# Substitutions in a minibinder against a DUF3024 family protein from Comamonadaceae

Target sequence: MAFSEFEVRRIIKVVAGFVEKRRPPAYVRDQLDLMFSIEGQSVLLRQKRRLMDGEVIERPFAKATWVKTQQVWKLYWQRADLKWHSYEPAAAVSTIEAFCDVVDKDLYRCFWG

Starting binder sequence: MLSEKTKKILKKLKKYLKALKEYSKEKGHGERYWRGWFLGIATIFFSPEQSEKILKKFEKELQ

Modelled complex:
Amino acid sequence: MAFSEFEVRRIIKVVAGFVEKRRPPAYVRDQLDLMFSIEGQSVLLRQKRRLMDGEVIERPFAKATWVKTQQVWKLYWQRADLKWHSYEPAAAVSTIEAFCDVVDKDLYRCFWG
Amino acid sequence: MLSEKTKKILKKLKKYLKALKEYSKEKGHGERYWRGWFLGIATIFFSPEQSEKILKKFEKELQ
């Protein structure tokens, strides 16, 4: 069920490229930054924030989960209830590149506001 | 009635807005990019409503 080493490297290449394109400038990154992680069959996009007291928190806001039997990435976003909800406008996409494109465009202002 | 701490934060935020707009232009990003990141930073320090007002004010000052 876990991704192969080749699959992970490809996913990292695509998602890291997207994150580098979309992340804020270097001089802002101490306060607010964009990152990703791979957890099981899921890719998560996270924002790192430095709070006023100096505490650093990371909050996930977008998730894509690979469903091998269906050969799709199911897309989710985190709402104010802090639960993952299906991203109804594009509930599934066929490629990790399409996930990045959906998040980048954010047609319904769910990910970036 | 602004504290010195608040004045420093606002000055820093104004510098961030300038830098975000320049970087956005350099990288081919649009208004949604620099507006989104600016409000993300500003809301660390101010309410969402205050952050929007600050953005409006700084946009006028940087015109």
């Amino acid at each position: 069920m876990a991704f192969s080493e080749f699959e992970v490297r490809r996913i990292i290449k695509v998602v890291a490229g997207f994150v580098e394109k979309r992340r804020p400038p270097a001089y802002v990154r101490d306060q607010l930054d964009l990152m990703f992680s791979i957890e099981g069959q899921s890719v998560l996009l996270r924002q790192k924030r430095r709070l006023m007291d100096g505490e650093v928190i990371e909050r996930p806001f977008a998730k894509a989960t690979w469903v091998k039997t269906q050969q799709v990435w199911k897309l989710y976003w985190q709402r104010a209830d802090l639960k993952w909800h299906s991203y109804e406008p594009a509930a599934a996409v066929s490629t990790i590149e399409a996930f990045c494109d959906v998040v980048d465009k954010d047609l319904y202002r769910c990910f970036w506001g | 009635m602004l504290s010195e701490k608040t004045k420093k934060i606002l000055k820093k935020l104004k510098k961030y807005l300038k830098a975000l707009k320049e970087y956005s232009k350099e990288k081919g990003h649009g208004e949604r990019y620099w507006r989104g990141w600016f409000l993300g930073i500003a809301t660390i320090f101010f309410s969402p409503e205050q952050s929007e007002k600050i953005l409006k004010k700084f946009e006028k000052e940087l015109q």

All structures and outcomes described here were computed, and none was measured in a binding experiment.

## Candidate 1: H29E

H29E sharply weakened predicted binding, so the starting design remained the reference. Binder His29, in a loop, had rested against target Lys21 and hydrogen-bonded to its backbone. With glutamate, the complex could not be modelled reliably. An acid might seem suited to a nearby lysine, but it probably could not replace the histidine ring's fit or its ability to donate a hydrogen bond.

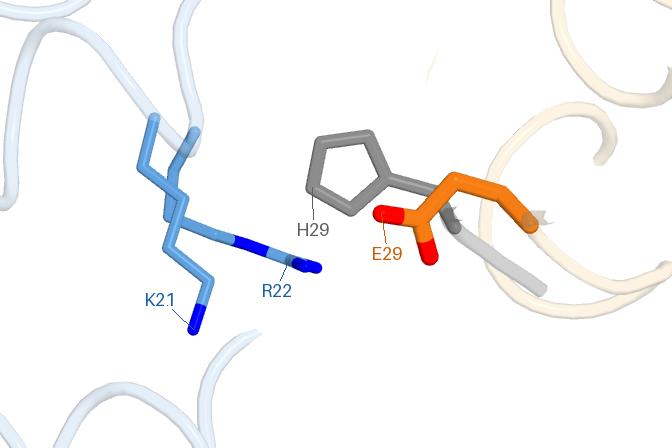
H29E is shown with target Lys21 and Arg22, with the old side chain in gray, the new one in orange and target residues in blue. The close-ups each come from a single predicted structure, whose polar contacts are dashed; the description keeps to bonds found in a majority of the models.

## Candidate 2: L20I

With L20I, predicted affinity rose. Leu20, in the binder's first helix, had contacted target Pro25, whereas isoleucine reached both Pro25 and Val28. Binder Tyr23 also gained contact with target Pro24. Branching closer to the backbone seemed to fit this nonpolar patch better. This candidate became the reference.

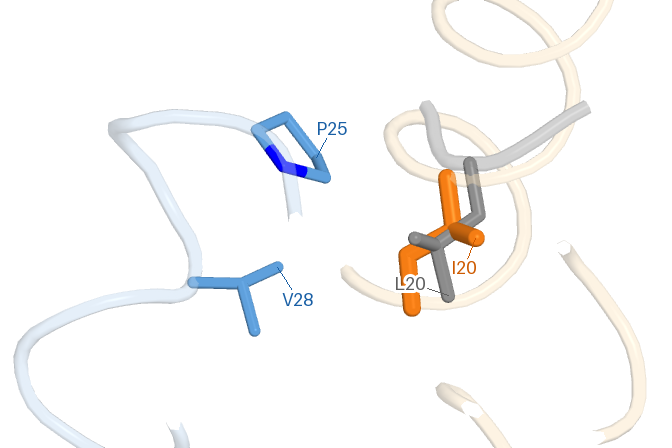
L20I is shown with target Pro25 and Val28.

## Candidate 3: A19L/Y33L

Predicted affinity fell steeply with A19L/Y33L, and neither substitution was kept. Binder residue 19 still touched target Tyr27. In the second helix, Leu33 retained contact with target Arg22 but, lacking a hydroxyl, lost the tyrosine's hydrogen bond to the Arg23 backbone. Binder Ile20, His29 and Gly40 also lost interactions with target Val28, Lys21 and Arg49, respectively. Either the missing hydroxyl or the extra bulk at position 19 could have been responsible.

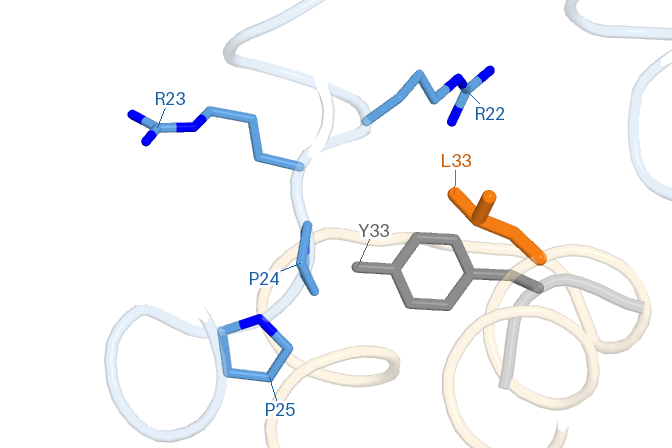
Y33L is shown with target Arg22, Arg23, Pro24 and Pro25.

## Candidate 4: H29Y

H29Y was predicted to diminish binding greatly and was discarded. Binder Tyr29 preserved the hydrogen bond to the backbone of target Lys21 but no longer nestled against that residue, and binder Tyr23 lost contact with target Pro24. Taken with the glutamate result, this suggested that histidine's compact shape mattered as well as its hydrogen bonding.

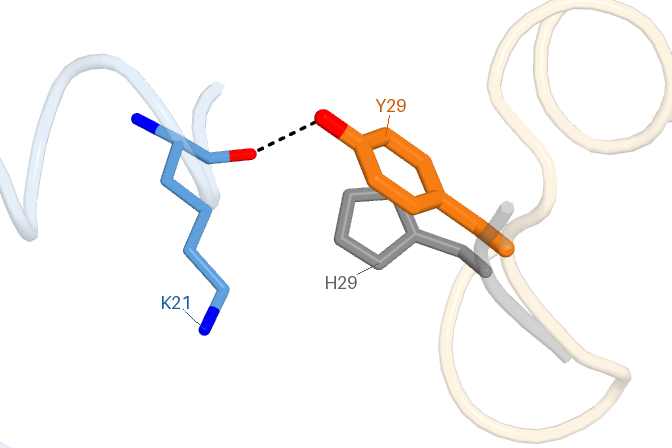
H29Y is shown with target Lys21.

## Candidate 5: Y16A

Predicted binding was much weaker with Y16A, leaving the reference unchanged. Tyr16, in the binder's first helix, had lain against target Tyr27, Val28 and Gln31. The alanine variant gave no dependable binding geometry, plausibly because a methyl group could not cover the surface that the ring had buried.

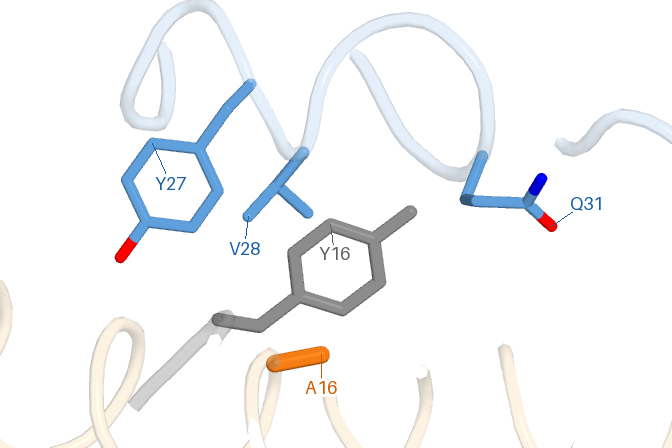
Y16A is shown with target Tyr27, Val28 and Gln31.

## Candidate 6: K15W

K15W caused a large fall in predicted affinity and was not retained. Lys15, in the binder's first helix, had only grazed target Tyr27. Although tryptophan can stack with tyrosine, the variant's placement on the target was uncertain. The slight original contact did not explain so large an effect.

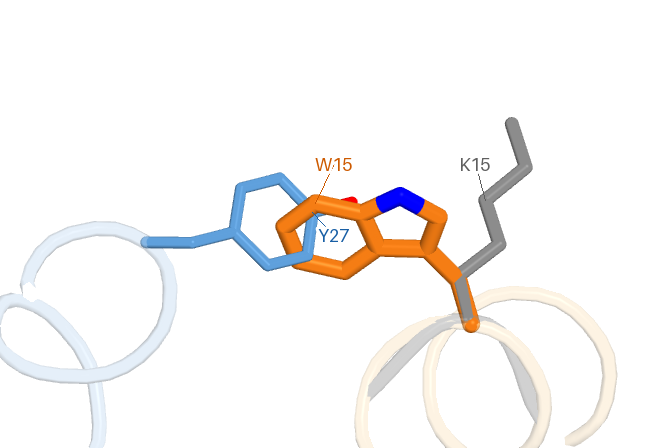
K15W is shown with target Tyr27, with the variant superimposed on the reference pose.

## Candidate 7: Y16W

Y16W lowered predicted affinity and was set aside. Binder Trp16 kept the contacts with target Val28 and Gln31 but lost Tyr27. The backbone of binder Ala19 gained a hydrogen bond to target Tyr27, while binder Tyr23 and Phe45 parted from target Pro24 and Gln31, respectively. The larger ring may have disturbed how the helices sat on the target.

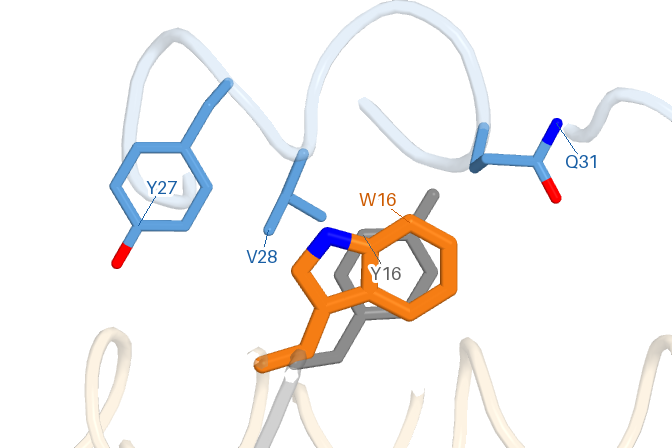
Y16W is shown with target Tyr27, Val28 and Gln31.

## Candidate 8: K12S/I20M

Together, K12S/I20M made predicted binding far weaker, and the reference stood. In the binder's first helix, Lys12 had made marginal contact with target Gln31, and Ile20 had fitted against Pro25 and Val28. The variant produced no trustworthy model of the complex. Exchanging a branched side chain for flexible methionine was a possible cause, but its effect could not be separated from that of Ser12.

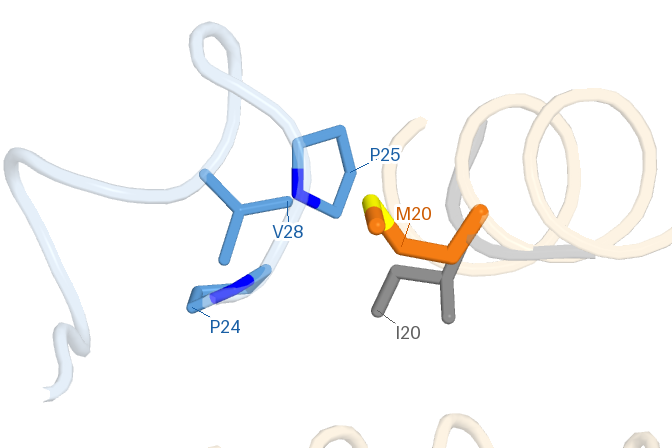
I20M is shown with target Pro24, Pro25 and Val28, with the variant superimposed on the reference pose.

## Candidate 9: Y23S/G40Q

Y23S/G40Q was predicted to boost binding. Ser23, in the binder's first helix, kept contact with target Pro25 but gave up Pro24. In the second helix, Gly40 had offered only a backbone hydrogen bond to target Arg49. Glutamine preserved this and added side-chain hydrogen bonds to the strand residues Gln47 and Arg49.

Elsewhere, binder Tyr16 gained a hydrogen bond to target Gln31, and binder Lys27 formed one with the target Glu20 backbone while approaching the like-charged Arg29. The new amide offered a plausible explanation, although neither substitution was tested alone. Both joined L20I in the reference.

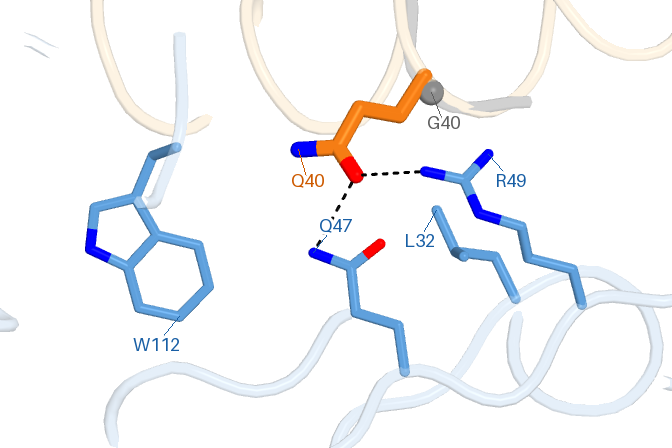
G40Q is shown with target Leu32, Gln47, Arg49 and Trp112.

## Candidate 10: Y16A

In the updated reference, Y16A reduced predicted affinity and was not adopted. Binder Ala16 touched only target Tyr27, losing Val28 and Gln31, including the hydrogen bond to the latter. Binder Ile20 also lost target Val28, and binder Gln40 lost its side-chain hydrogen bond to target Arg49. Binder Lys27 gained contact with target Lys21, which apparently did not compensate for the missing ring.

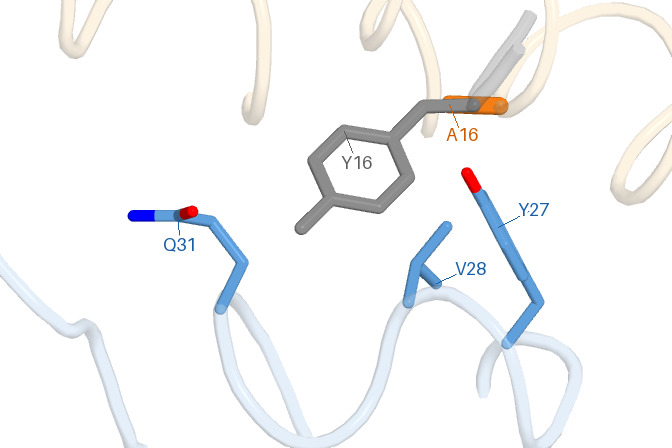
Y16A is shown with target Tyr27, Val28 and Gln31.

## Candidate 11: Y16W

Predicted binding was again weaker with Y16W, so tyrosine was retained. This time binder Trp16 contacted target Tyr27, Val28 and Gln31, and only the hydrogen bond to Gln31 disappeared. Because tryptophan had also been unfavorable before that bond formed, its size or shape was the likelier common cause.

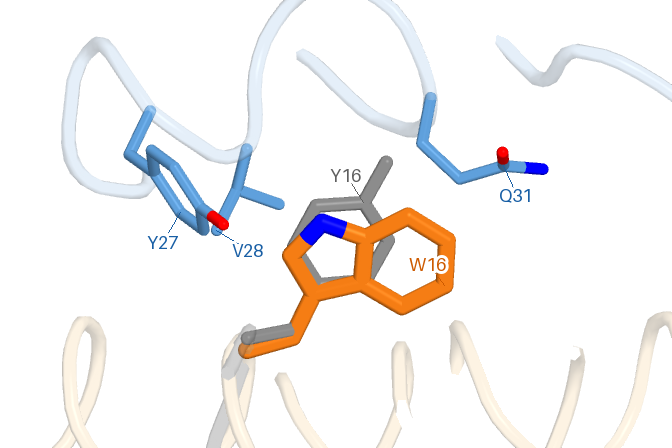
Y16W is shown with target Tyr27, Val28 and Gln31.

## Candidate 12: I44L

I44L left predicted affinity essentially unchanged and was not carried forward. Ile44, in the binder's second helix, had contacted target Leu51, whereas leucine met Gln31 instead. The backbone hydrogen bond from binder Gln40 to target Arg49 was lost. The position appeared to accept either aliphatic isomer, with one contact traded for another.

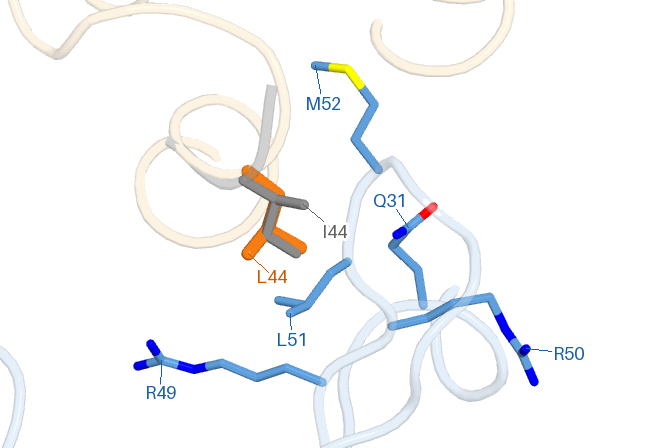
I44L is shown with target Gln31, Arg49, Arg50, Leu51 and Met52.

## Candidate 13: Q40I

Predicted affinity fell with Q40I, and the reference kept glutamine. Binder Ile40 touched target Leu32 but lost all the hydrogen bonds to Gln47 and Arg49. Binder Tyr16 also lost its hydrogen bond to target Gln31, and binder Ile41 moved off target Val28. A nonpolar contact seemed a poor exchange for an amide that could pair with these polar strand residues.

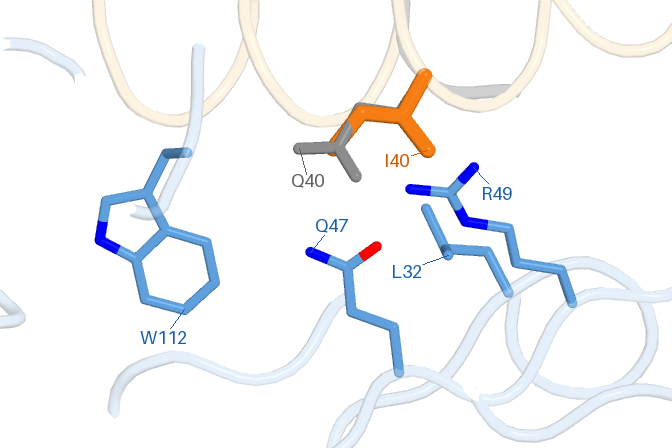
Q40I is shown with target Leu32, Gln47, Arg49 and Trp112.

## Candidate 14: Y16M

Y16M made no appreciable difference to predicted binding, and the reference stayed as it was. Binder Met16 covered target Tyr27, Val28 and Gln31 without the tyrosine's hydrogen bond to Gln31. Neither that bond nor an aromatic ring therefore seemed essential. Alongside alanine and tryptophan, methionine pointed to a need for enough nonpolar bulk to fill the site without crowding it.

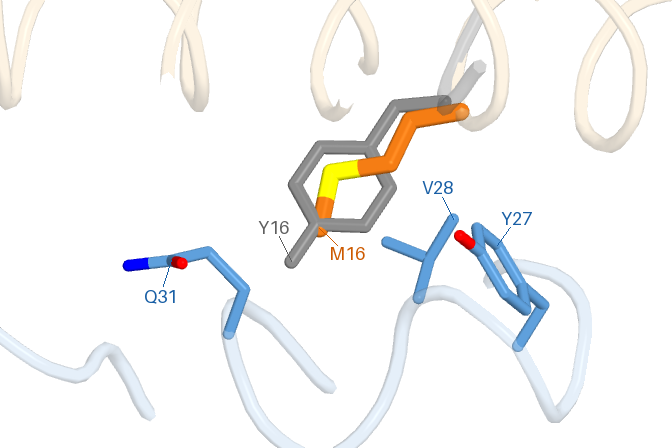
Y16M is shown with target Tyr27, Val28 and Gln31.

## Candidate 15: I41L

I41L strengthened predicted binding. In the binder's second helix, Leu41 kept the isoleucine's contacts with target Val28 and Leu32 and added Gln31, suggesting that branching farther from the backbone fitted this surface better.

Binder Gln40 settled against target Gln47 but lost its side-chain hydrogen bond to Arg49. Binder Arg32 drew against target Asp106 and exchanged hydrogen bonds to the Lys105 and Asp106 backbones for one to the Gly113 backbone. The substitution was added to the reference.

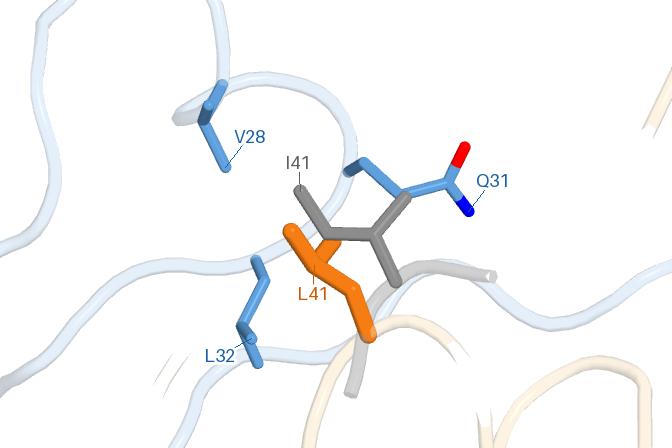
I41L is shown with target Val28, Gln31 and Leu32.

## Candidate 16: Q40E

Q40E was predicted to diminish binding and was not kept. Binder Gln40 had lain against target Gln47 and Trp112, hydrogen-bonding to Gln47 and to the Trp112 backbone. Glutamate lost these interactions, although it kept the backbone hydrogen bond to target Arg49, formed a salt bridge with that residue and touched Leu32.

Binder Arg32 shifted its contact from target Asp106 to Arg109 while regaining a hydrogen bond to the Asp106 backbone, and binder Glu52 lost its salt bridge with target Arg109. Like isoleucine, charged glutamate has no side-chain hydrogen-bond donor, which may explain why neither matched glutamine.

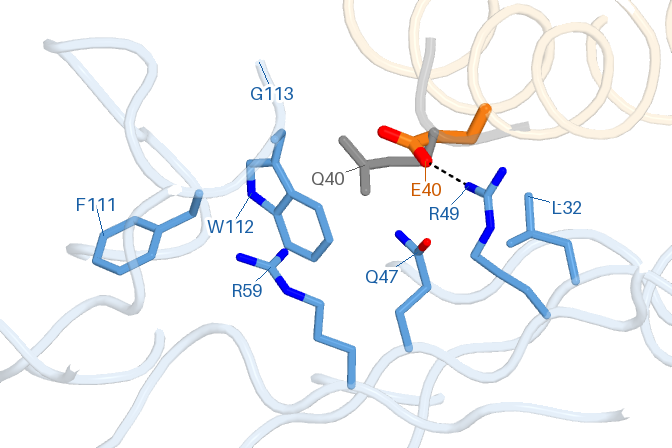
Q40E is shown with target Leu32, Gln47, Arg49, Arg59, Phe111, Trp112 and Gly113.

## Final design and interface preferences

The best design was candidate 15, carrying L20I/Y23S/G40Q/I41L. Its predicted binding was much stronger than that of the starting design, and its interface was modelled with confidence.

Final binder sequence: MLSEKTKKILKKLKKYLKAIKESSKEKGHGERYWRGWFLQLATIFFSPEQSEKILKKFEKELQ

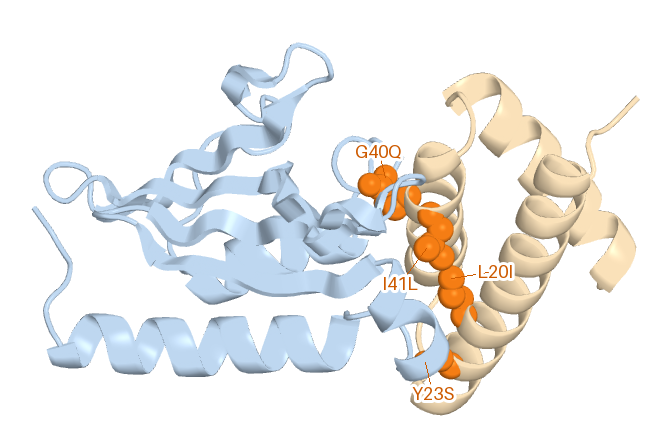
The final complex is shown with the target in pale blue, the binder in pale orange and side chains that differ from the start as orange spheres.

The predictions favored closely fitting nonpolar side chains over target Pro25, Tyr27, Val28, Gln31 and Leu32. On the binder, this meant tyrosine or methionine at position 16, isoleucine at 20 and leucine at 41, with either isoleucine or leucine at 44. Among the polar positions, they favored histidine at 29, against target Lys21, and glutamine at 40, where its neutral amide met target Gln47 and Trp112.

Other modelled contacts were not tested individually. Binder Trp37 lay among target Arg23, Pro24, Leu32, Leu34, Gln47 and Trp112, binder Tyr33 hydrogen-bonded to the target Arg23 backbone, and binder Phe45 contacted target Gln31 and Met52. Binder Arg32 and Glu52 formed salt bridges with target Asp106 and Arg109, respectively.

The predictions argued against alanine or tryptophan at binder position 16, tryptophan at 15, glutamate or tyrosine at 29, and isoleucine or glutamate at 40, as well as the pairs A19L/Y33L and K12S/I20M. Overall, they favored matching side-chain shape and hydrogen bonding to each site over simply adding bulk or opposite charge.